# An antibody Fv against a DUF4314 domain-containing protein

This site on a DUF4314 domain-containing protein posed a problem of mixed chemistry. It consists mostly of loops, in which hydrophobic side chains lie beside aspartates and exposed backbone. A binder has to cover the greasy groups while leaving partners for the polar ones it buries.

Target sequence: MKPISKERLAHLRKQYPAGARVQLLWMDDMQAPPTGTKGTVWGVDDTGSIMVQWDNGSSLNVVYGIDSCKVIDEKSREEA

Starting Fv, heavy chain (HC) and light chain (LC): VH: QVQLVQSGAEVKKPGSSVKVSCKASGGTFSRSGVSWVRQAPGQGLEWMGGILTLSETTNYAQKFQGRVTITADESTSTAYMELSSLRSEDTAVYYCARPDIFTEEISVIWGQGTMVTVSS VL: DIQMTQSPSTLSASVGDRVTITCRASRDIYESLAWYQQKPGKAPKLLIYLADDLKSGVPSRFSGSGSGTEFTLTISSLQPDDFATYYCQQHESMIDWTFGGGTKVEIK

Backbone model:
């Protein structure tokens, strides 16, 4: 695996800003949260890993080129 | 577009083994898992096991534990499934399937299937 | 060790009918449920993932619902192309899958 380019890293940081809500699609880790687990991004590190606090308590990163997630829009959940 | 091409049909005798190959071409490959799914004639889909190709970590369905071995060769973008101690009940079409991690939805790429016939 | 129980196993319907297929998981799988369509001689085609997310390119007459242990696939108005066998599948991890027994949808 080659190092992430500065251009790709900047793009990832724009795509996954701190506070973004994401949903896990695939993770190459036996300790991964279940597919579909939601979490909140708190940053993208210098290697391009998306740092996520998952709602189930996990803090495993989404590693660029290995794992995947999608940004989600969590409308209508907040009126409690 | 990534395609999965499986090895050709096989006719085997009971008690022997079969090894089916699954080669990825036309895209990114070795960073995803590979699952193997079979389907006996007129029957449903049955997951056999899978491998995380980077770490080579395997997971097998309990029914096949001890008879199935799944491997991957990153240098050729090829996964393999070997089933030993074949019985007539193992007659089926065997599929490989790979998650596609480069989309923003769940996406799975399937091979064309490999018919394995076990008969005396 | 998850078991996926799908019903009915066979269903006869006419073009235009509303078709409902159910799937029950032996334990809580949250939303990690997919629906596949399969026609004879072909590999399965993914229709719905995460219980209710429609794959791009799949007609909007297909919809999914449910969470936890109970899930439903609905075809709002059956079309000739929809006569096929449908499978639910738990997809909690990249290499831990379980399929339901299938539902064959036949022309009445």
């Amino acid at each position: 695996m080659k190092p992430i380019s500065k251009e790709r890293l900047a793009h990832l940081r724009k795509q996954y800003p701190a506070g973004a809500r994401v949903q896990l699609l695939w993770m190459d880790d036996m300790q991964a949260p279940p597919t579909g687990t939601k979490g909140t991004v708190w940053g993208v590190d210098d290697t391009g890993s998306i740092m996520v606090q998952w709602d189930n308590g996990s803090s495993l990163n989404v590693v660029y080129g290995i794992d995947s997630c999608k940004v989600i829009d969590e409308k209508s959940r907040e009126e409690a | 577009q990534v395609q999965l091409v499986q090895s050709g049909a096989e006719v085997k005798k009971p008690g022997s083994s079969v090894k089916v190959s699954c080669k990825a071409s036309g895209g990114t490959f070795s960073r995803s898992g590979v699952s193997w799914v079979r389907q006996a004639p007129g029957q449903g889909l049955e997951w056999m096991g899978g491998i995380l190709t980077l770490s080579e970590t395997t997971n097998y369905a309990q029914k096949f534990q001890g008879r199935v071995t799944i491997t991957a060769d990153e240098s050729t973008s090829t996964a393999y499934m070997e089933l030993s101690s074949l019985r007539s009940e193992d007659t089926a079409v065997y599929y490989c399937a790979r998650p596609d991690i480069f989309t923003e939805e769940i996406s799975v790429i399937w091979g064309q299937g490999t018919m394995v016939t076990v008969s005396s | 060790d998850i078991q996926m129980t799908q019903s009915p196993s066979t269903l006869s319907a006419s073009v235009g009918d509303r078709v409902t297929i159910t799937c029950r998981a032996s334990r809580d799988i949250y939303e990690s449920l997919a629906w596949y369509q399969q026609k004879p001689g072909k590999a399965p085609k993914l229709l719905i993932y995460l219980a209710d997310d429609l794959k791009s390119g799949v007609p909007s007459r297909f919809s999914g619902s449910g969470s936890g242990t109970e899930f439903t696939l609905t075809i709002s108005s059956l079309q000739p192309d929809d006569f096929a066998t449908y499978y639910c599948q738990q997809h909690e991890s990249m290499i831990d899958w379980t399929f339901g027994g299938g539902t064959k949808v036949e022309i009445k």

Nothing was measured at the bench, and all structures and outcomes here were computed. Residues are numbered sequentially along each chain, without an antibody numbering scheme, and those lacking an HC or LC label belong to the target. Each variant was made from the best design so far, called the working design, and compared with it.

## The surface around W26

With HC P99→Y, predicted affinity for the target fell. The proline in CDR-H3 had rested against W26, and the tyrosine variant could not be placed reliably on the target. A large aromatic side chain may not have fitted, or the loop may have needed proline's rigidity.

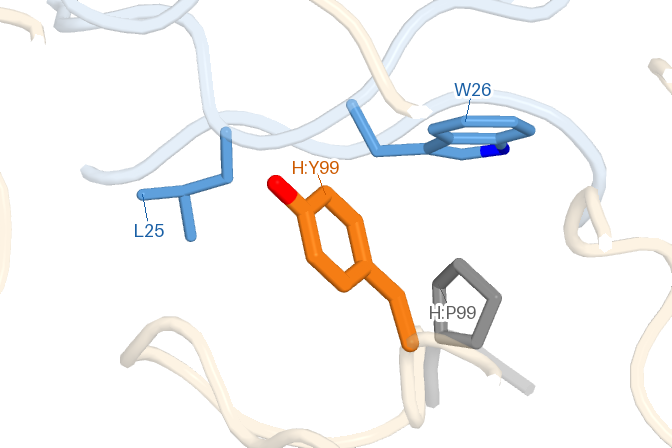
HC P99→Y beside target L25 and W26, with the old side chain gray, the new one orange and target residues blue. Throughout, dashed lines are the polar contacts of just the one model drawn; the text goes by what most predictions agree on, which may be fewer bonds.

LC M94→L rendered the binder less sticky in the model. The CDR-L3 methionine had lain against W26 and M27, while leucine gave no dependable binding arrangement. Both are hydrophobic, so shape was the likelier cause: leucine forks where methionine stays slender and flexible.

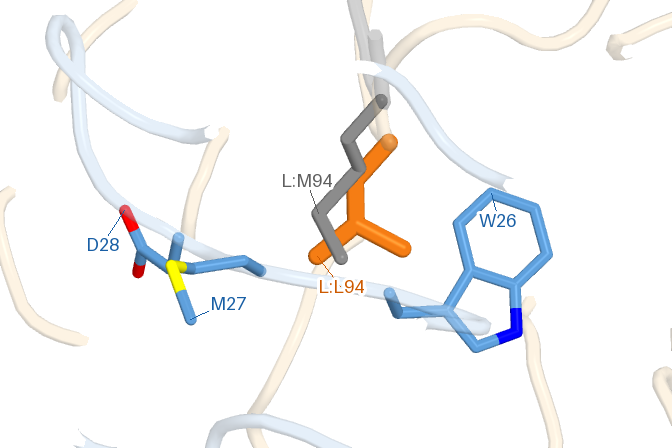
LC M94→L with target W26, M27 and D28.

The pair HC L54→R and LC M94→A was predicted to help binding. In CDR-H2, arginine kept leucine's contact with I66 and added a hydrogen bond to the D28 backbone, a suitable use of a long side chain with a polar tip. Alanine gave up M27 but still touched W26, which LC W97 now reached too. Neither substitution could be credited alone, and both entered the working design.

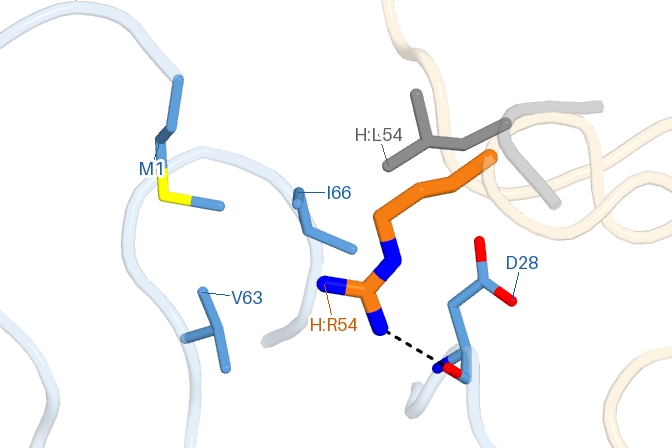
HC L54→R among target M1, D28, V63 and I66.

## The edge at L25 and K70

The HC E105→L variant was a far weaker predicted binder than the working design. The CDR-H3 glutamate had only grazed L25, and with leucine the model found no convincing complex. So faint a contact did not explain the loss, though the glutamate may have supported its loop or complemented nearby K70.

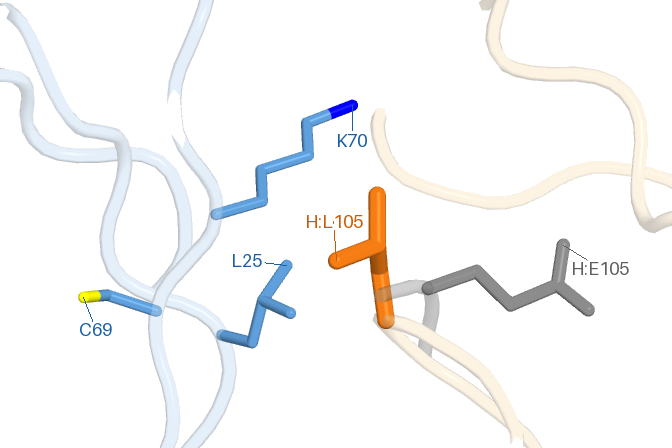
HC E105→L near target L25, C69 and K70.

After LC Y49→D, the binder was expected to bind far less strongly. This framework tyrosine had been at the fringe of L25 and K70, and the aspartate variant had no trustworthy placement. A negative charge might seem suited to lysine, but it came at the price of a ring that may have helped cover L25.

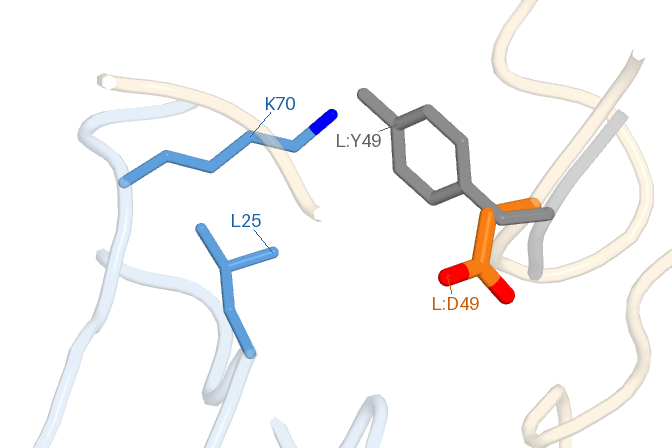
LC Y49→D near target L25 and K70.

## Contacts along W26, M30 and T35

When the binder carried HC T57→S and HC I101→L, its computed affinity dropped. In CDR-H2, serine preserved threonine's contact with M30. In CDR-H3, isoleucine had spanned W26, G65 and I66, whereas leucine retained only I66. That shrinking footprint suggested a poorer fit for leucine, although the pair was not separated.

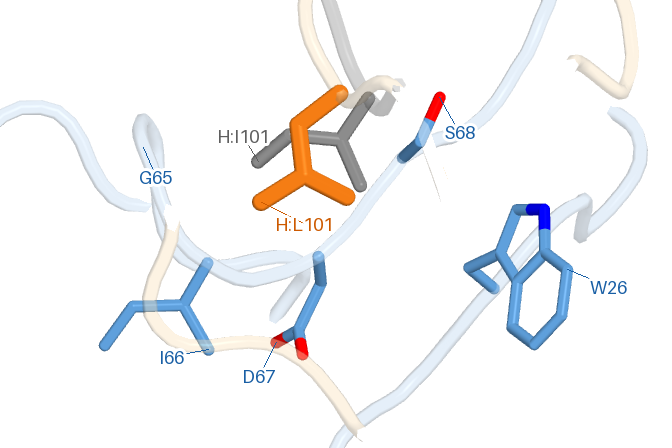
HC I101→L with target W26 and the stretch from G65 to S68.

LC A94→V with LC I95→Q left the modelled binder about as sticky as before. Valine touched W26 as alanine had, while glutamine lost isoleucine's glancing contact with M30 and LC W97 came away from W26. This part of CDR-L3 apparently had some latitude, but neither substitution was kept.

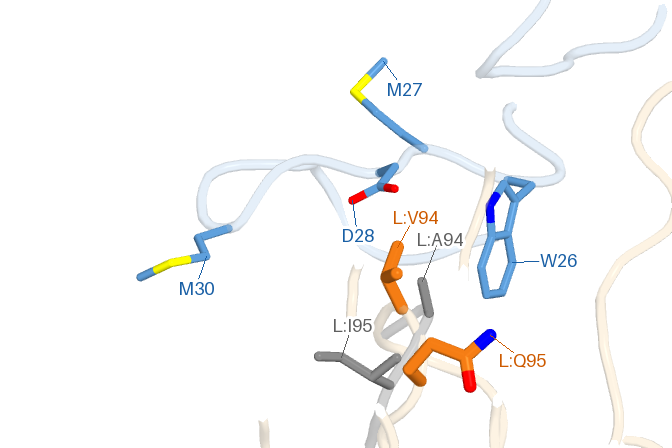
LC A94→V and LC I95→Q beside target W26, M27, D28 and M30.

The combination of LC E31→S and LC H91→N was roughly neutral for predicted binding. In CDR-L1, serine lost the glutamate's marginal contact with G36. In CDR-L3, asparagine gave up histidine's packing against T35 but kept the backbone hydrogen bond to it, which may have been the more useful interaction. The working design stayed unchanged.

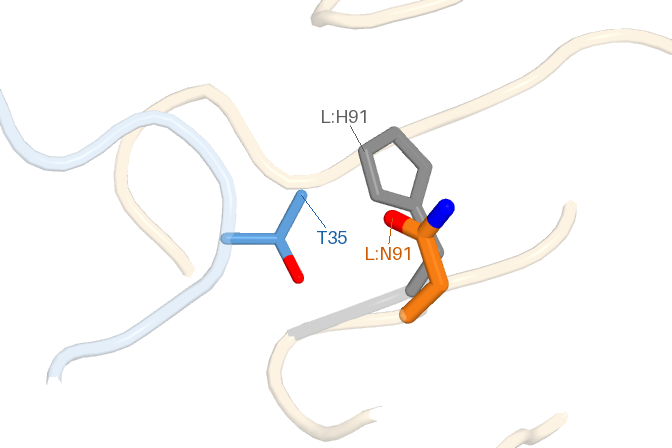
LC H91→N beside target T35.

## From L25 across to D28

The variant combining HC E105→P and LC Y49→F was a much weaker binder in the model. Proline lost the slight touch on L25, while phenylalanine settled against that residue and LC I95 closed on M30. These hydrophobic gains were evidently not enough. Proline may have distorted CDR-H3, or the missing glutamate charge or tyrosine hydroxyl may have mattered.

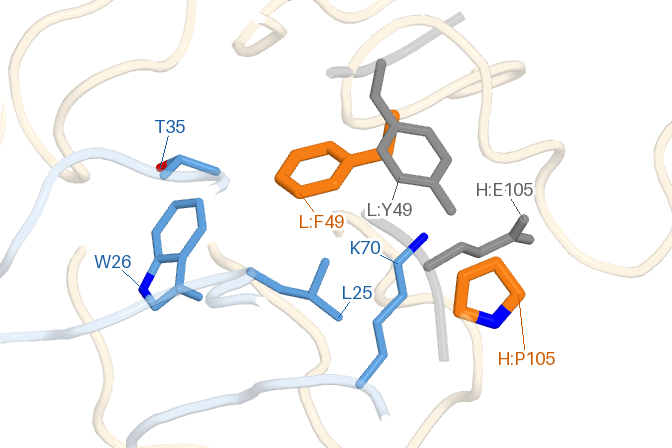
LC Y49→F and HC E105→P with target L25, W26, T35 and K70.

With HC T53→H and HC E105→W, the binder was predicted to bind far less strongly. The original residues had merely brushed D28 and L25 respectively, and the variant yielded no reliable complex. Either ring could have caused crowding. Every variant that replaced HC E105 fared much worse, suggesting a role that its contacts did not reveal.

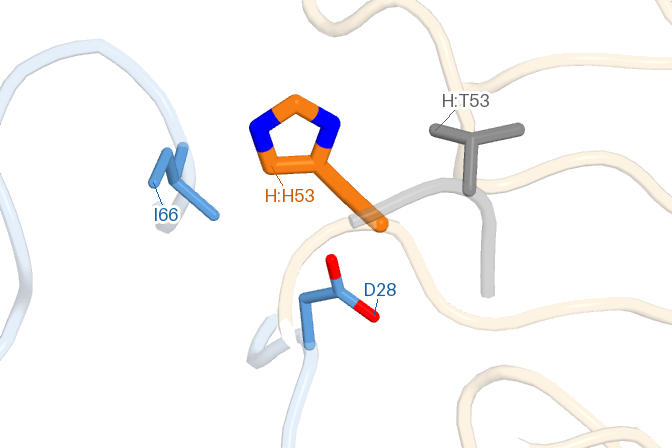
HC T53→H near target D28 and I66.

Given HC T53→K and LC L50→D, expected affinity fell steeply. The threonine had skirted D28, and the CDR-L2 leucine had covered Q23, T35 and G36. The model could not settle on a placement afterwards. Aspartate probably suited that uncharged patch poorly, and lysine may have been too long for its position despite the acid nearby.

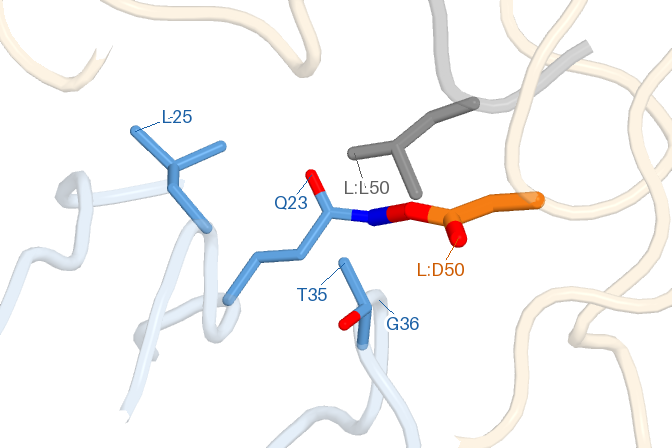
LC L50→D with target Q23, L25, T35 and G36.

HC S55→N together with HC I106→Y made the binder stickier by prediction. Asparagine lost serine's faint contact with D28, but in CDR-H3 tyrosine reached both L25 and W26, where the working design's isoleucine met only L25. HC R54 left I66 and formed salt bridges with D29 and D67, and HC I101 gained contact with D67. Broader hydrophobic cover and better charge pairing were both plausible causes, and the two substitutions were carried forward together.

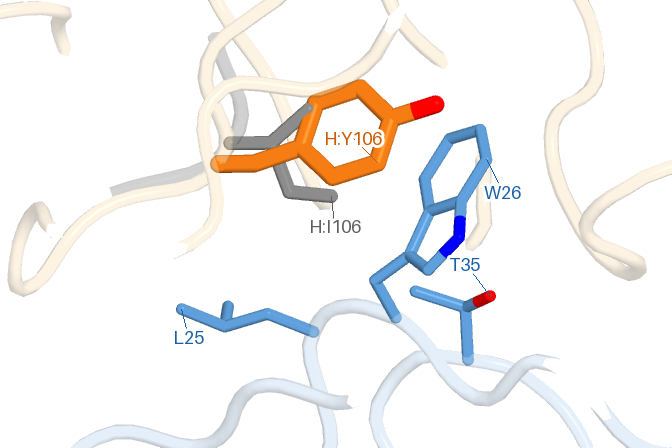
HC I106→Y beside target L25, W26 and T35.

## CDR-L1, CDR-L2 and CDR-H1

The pair LC S32→K and LC L50→Y badly hurt predicted binding. Serine had hydrogen-bonded to the T35 backbone, next to leucine's patch of Q23, T35 and G36. The Fv now bound in a different orientation, with lysine against Y64 and tyrosine against R8 and Y64, plus a backbone hydrogen bond to R8. The larger side chains probably could not fit the original arrangement.

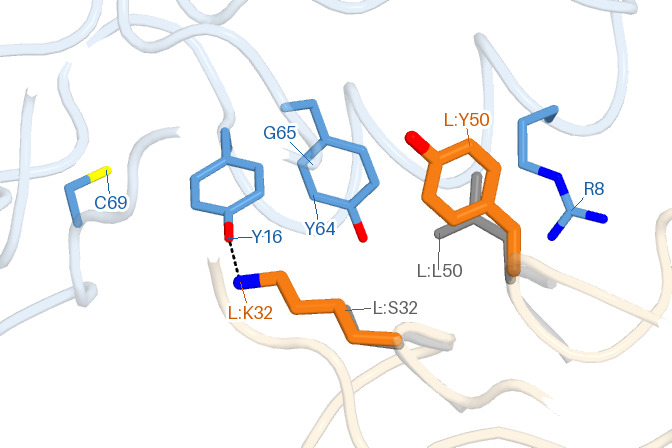
LC L50→Y and LC S32→K with target R8, Y16, Y64, G65 and C69, the old binder laid onto the new pose.

The HC S32→D variant was a far weaker computed binder than the working design. The CDR-H1 serine had made hydrogen bonds to W26 and the I66 backbone. Aspartate still touched both residues but lost those bonds and brought a negative charge close to D28. HC I101 also lost D67 and HC F102 lost G65, consistent with repulsion disturbing the neighbouring contacts.

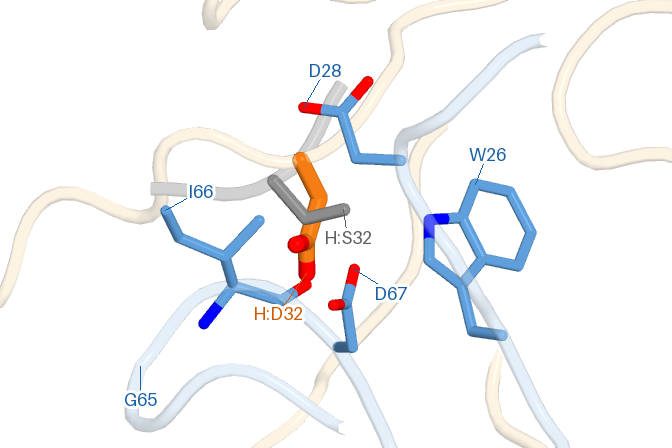
HC S32→D among target W26, D28, G65, I66 and D67.

## The D28 and I66 loops

After HC T53→A, the binder was expected to bind more strongly. Threonine had by then formed a backbone hydrogen bond to D28, which alanine preserved, and elsewhere LC Y49 gained a hydrogen bond to K70. The smaller residue may have let CDR-H2 seat more comfortably, in keeping with the poor showing of the histidine and lysine variants. Alanine joined the working design.

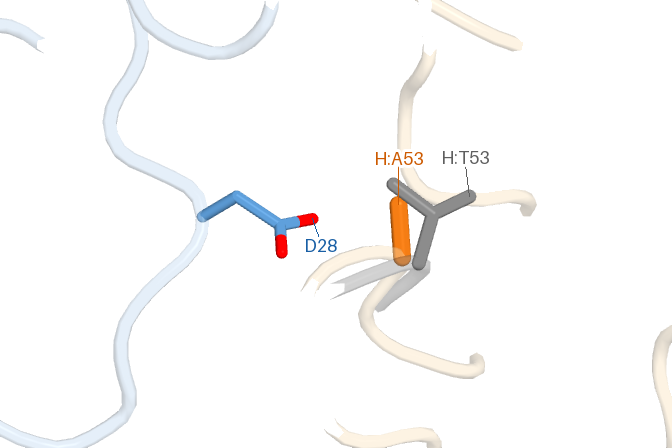
HC T53→A beside target D28.

With HC I101→T and LC S32→T, predicted affinity held about steady. HC T101 kept W26, I66 and S68 and added D67, but lost G65 and the backbone hydrogen bond to S68. LC T32 traded a hydrogen bond for packing against T35. HC R31 reached M1, while HC R54 lost its salt bridge with D29. Gains and losses may have cancelled, and the pair was not adopted.

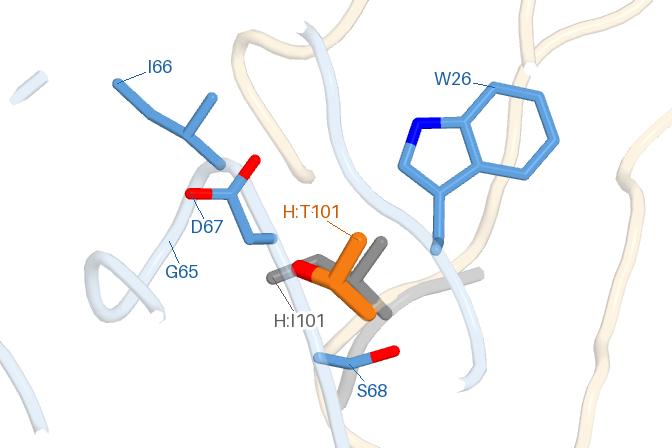
HC I101→T with target W26, G65, I66, D67 and S68.

HC L52→I rendered the modelled binder much less sticky. Leucine had lain across D28, D29 and M30, and isoleucine missed D29. HC R54 returned to I66, losing a backbone hydrogen bond to D28 and its salt bridge with D67, and LC Y49 lost its bond to K70. Moving the branch nearer the backbone seemingly unsettled CDR-H2 and contacts beyond it.

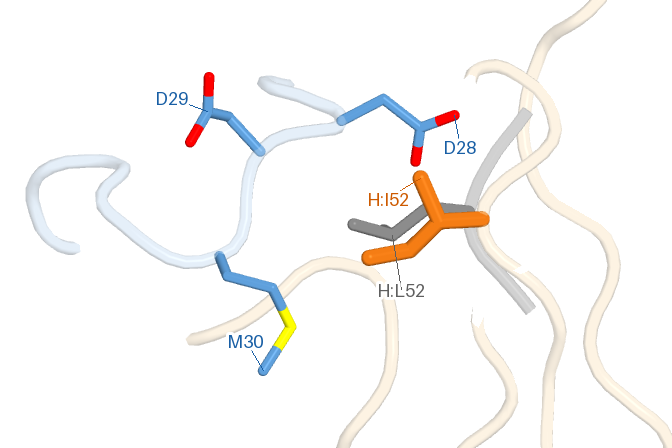
HC L52→I beside target D28, D29 and M30.

HC G33→I was about neutral for computed binding. The CDR-H1 glycine's backbone hydrogen bond to D28 gave way to side-chain packing on the same residue, while HC Y106 reached T35 and HC V108 reached W26. The extra contact may only have repaid the lost bond, and glycine was retained.

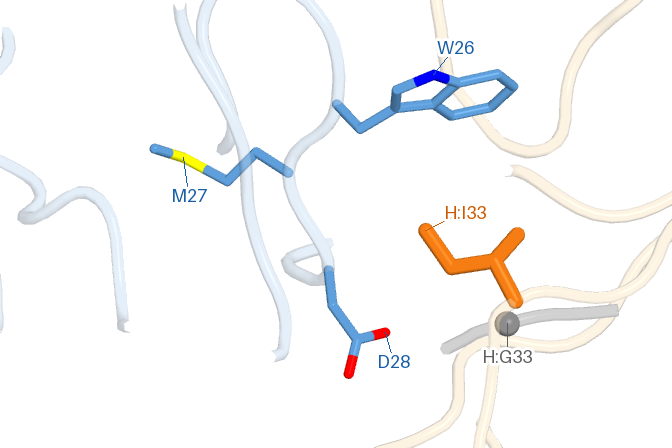
HC G33→I with target W26, M27 and D28.

## The interface as a whole

The best design carried HC T53→A, HC L54→R, HC S55→N, HC I106→Y and LC M94→A. It was predicted to bind far better than the starting Fv, through a confidently modelled interface.

Final sequence: VH: QVQLVQSGAEVKKPGSSVKVSCKASGGTFSRSGVSWVRQAPGQGLEWMGGILARNETTNYAQKFQGRVTITADESTSTAYMELSSLRSEDTAVYYCARPDIFTEEYSVIWGQGTMVTVSS VL: DIQMTQSPSTLSASVGDRVTITCRASRDIYESLAWYQQKPGKAPKLLIYLADDLKSGVPSRFSGSGSGTEFTLTISSLQPDDFATYYCQQHESAIDWTFGGGTKVEIK

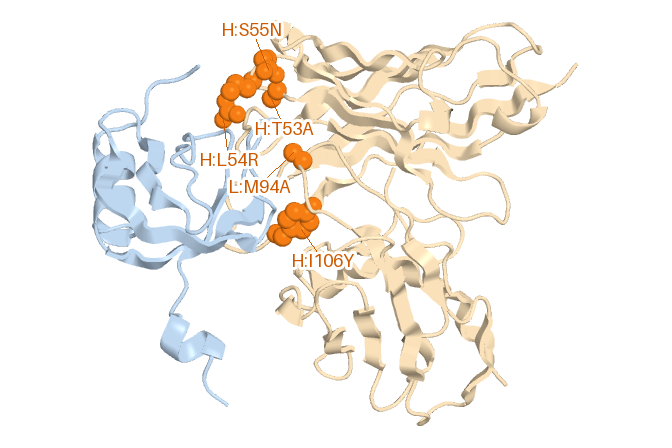
The whole final complex, with the target pale blue, the binder pale orange and side chains that differ from the start as orange spheres.

The predictions favored closely fitted hydrophobic cover for L25 and W26. HC P99, HC I101, LC A94 and LC W97 surrounded the tryptophan, and an aromatic HC Y106 covered the leucine. Alanine or valine was acceptable at LC 94, as was threonine at HC 101 in the pair tried.

Around the acidic D28, D29 and D67, they favored arginine at HC 54, leucine at HC 52, a small residue at HC 53 and an uncharged serine at HC 32. On the light-chain side, the favored arrangement had hydrogen bonds to T35 from LC S32 and the backbones of LC H91 and LC E92, leucine at LC 50, and LC Y49 and LC D53 pairing with K70.

The predictions argued against extra negative charge near D28, replacing HC E105 or LC Y49, and added bulk at HC 53, HC 99, LC 32 or LC 50, though several of these substitutions were seen only in pairs. They also discouraged treating similar hydrophobic residues as interchangeable, since both HC L52→I and LC M94→L lowered predicted affinity on their own.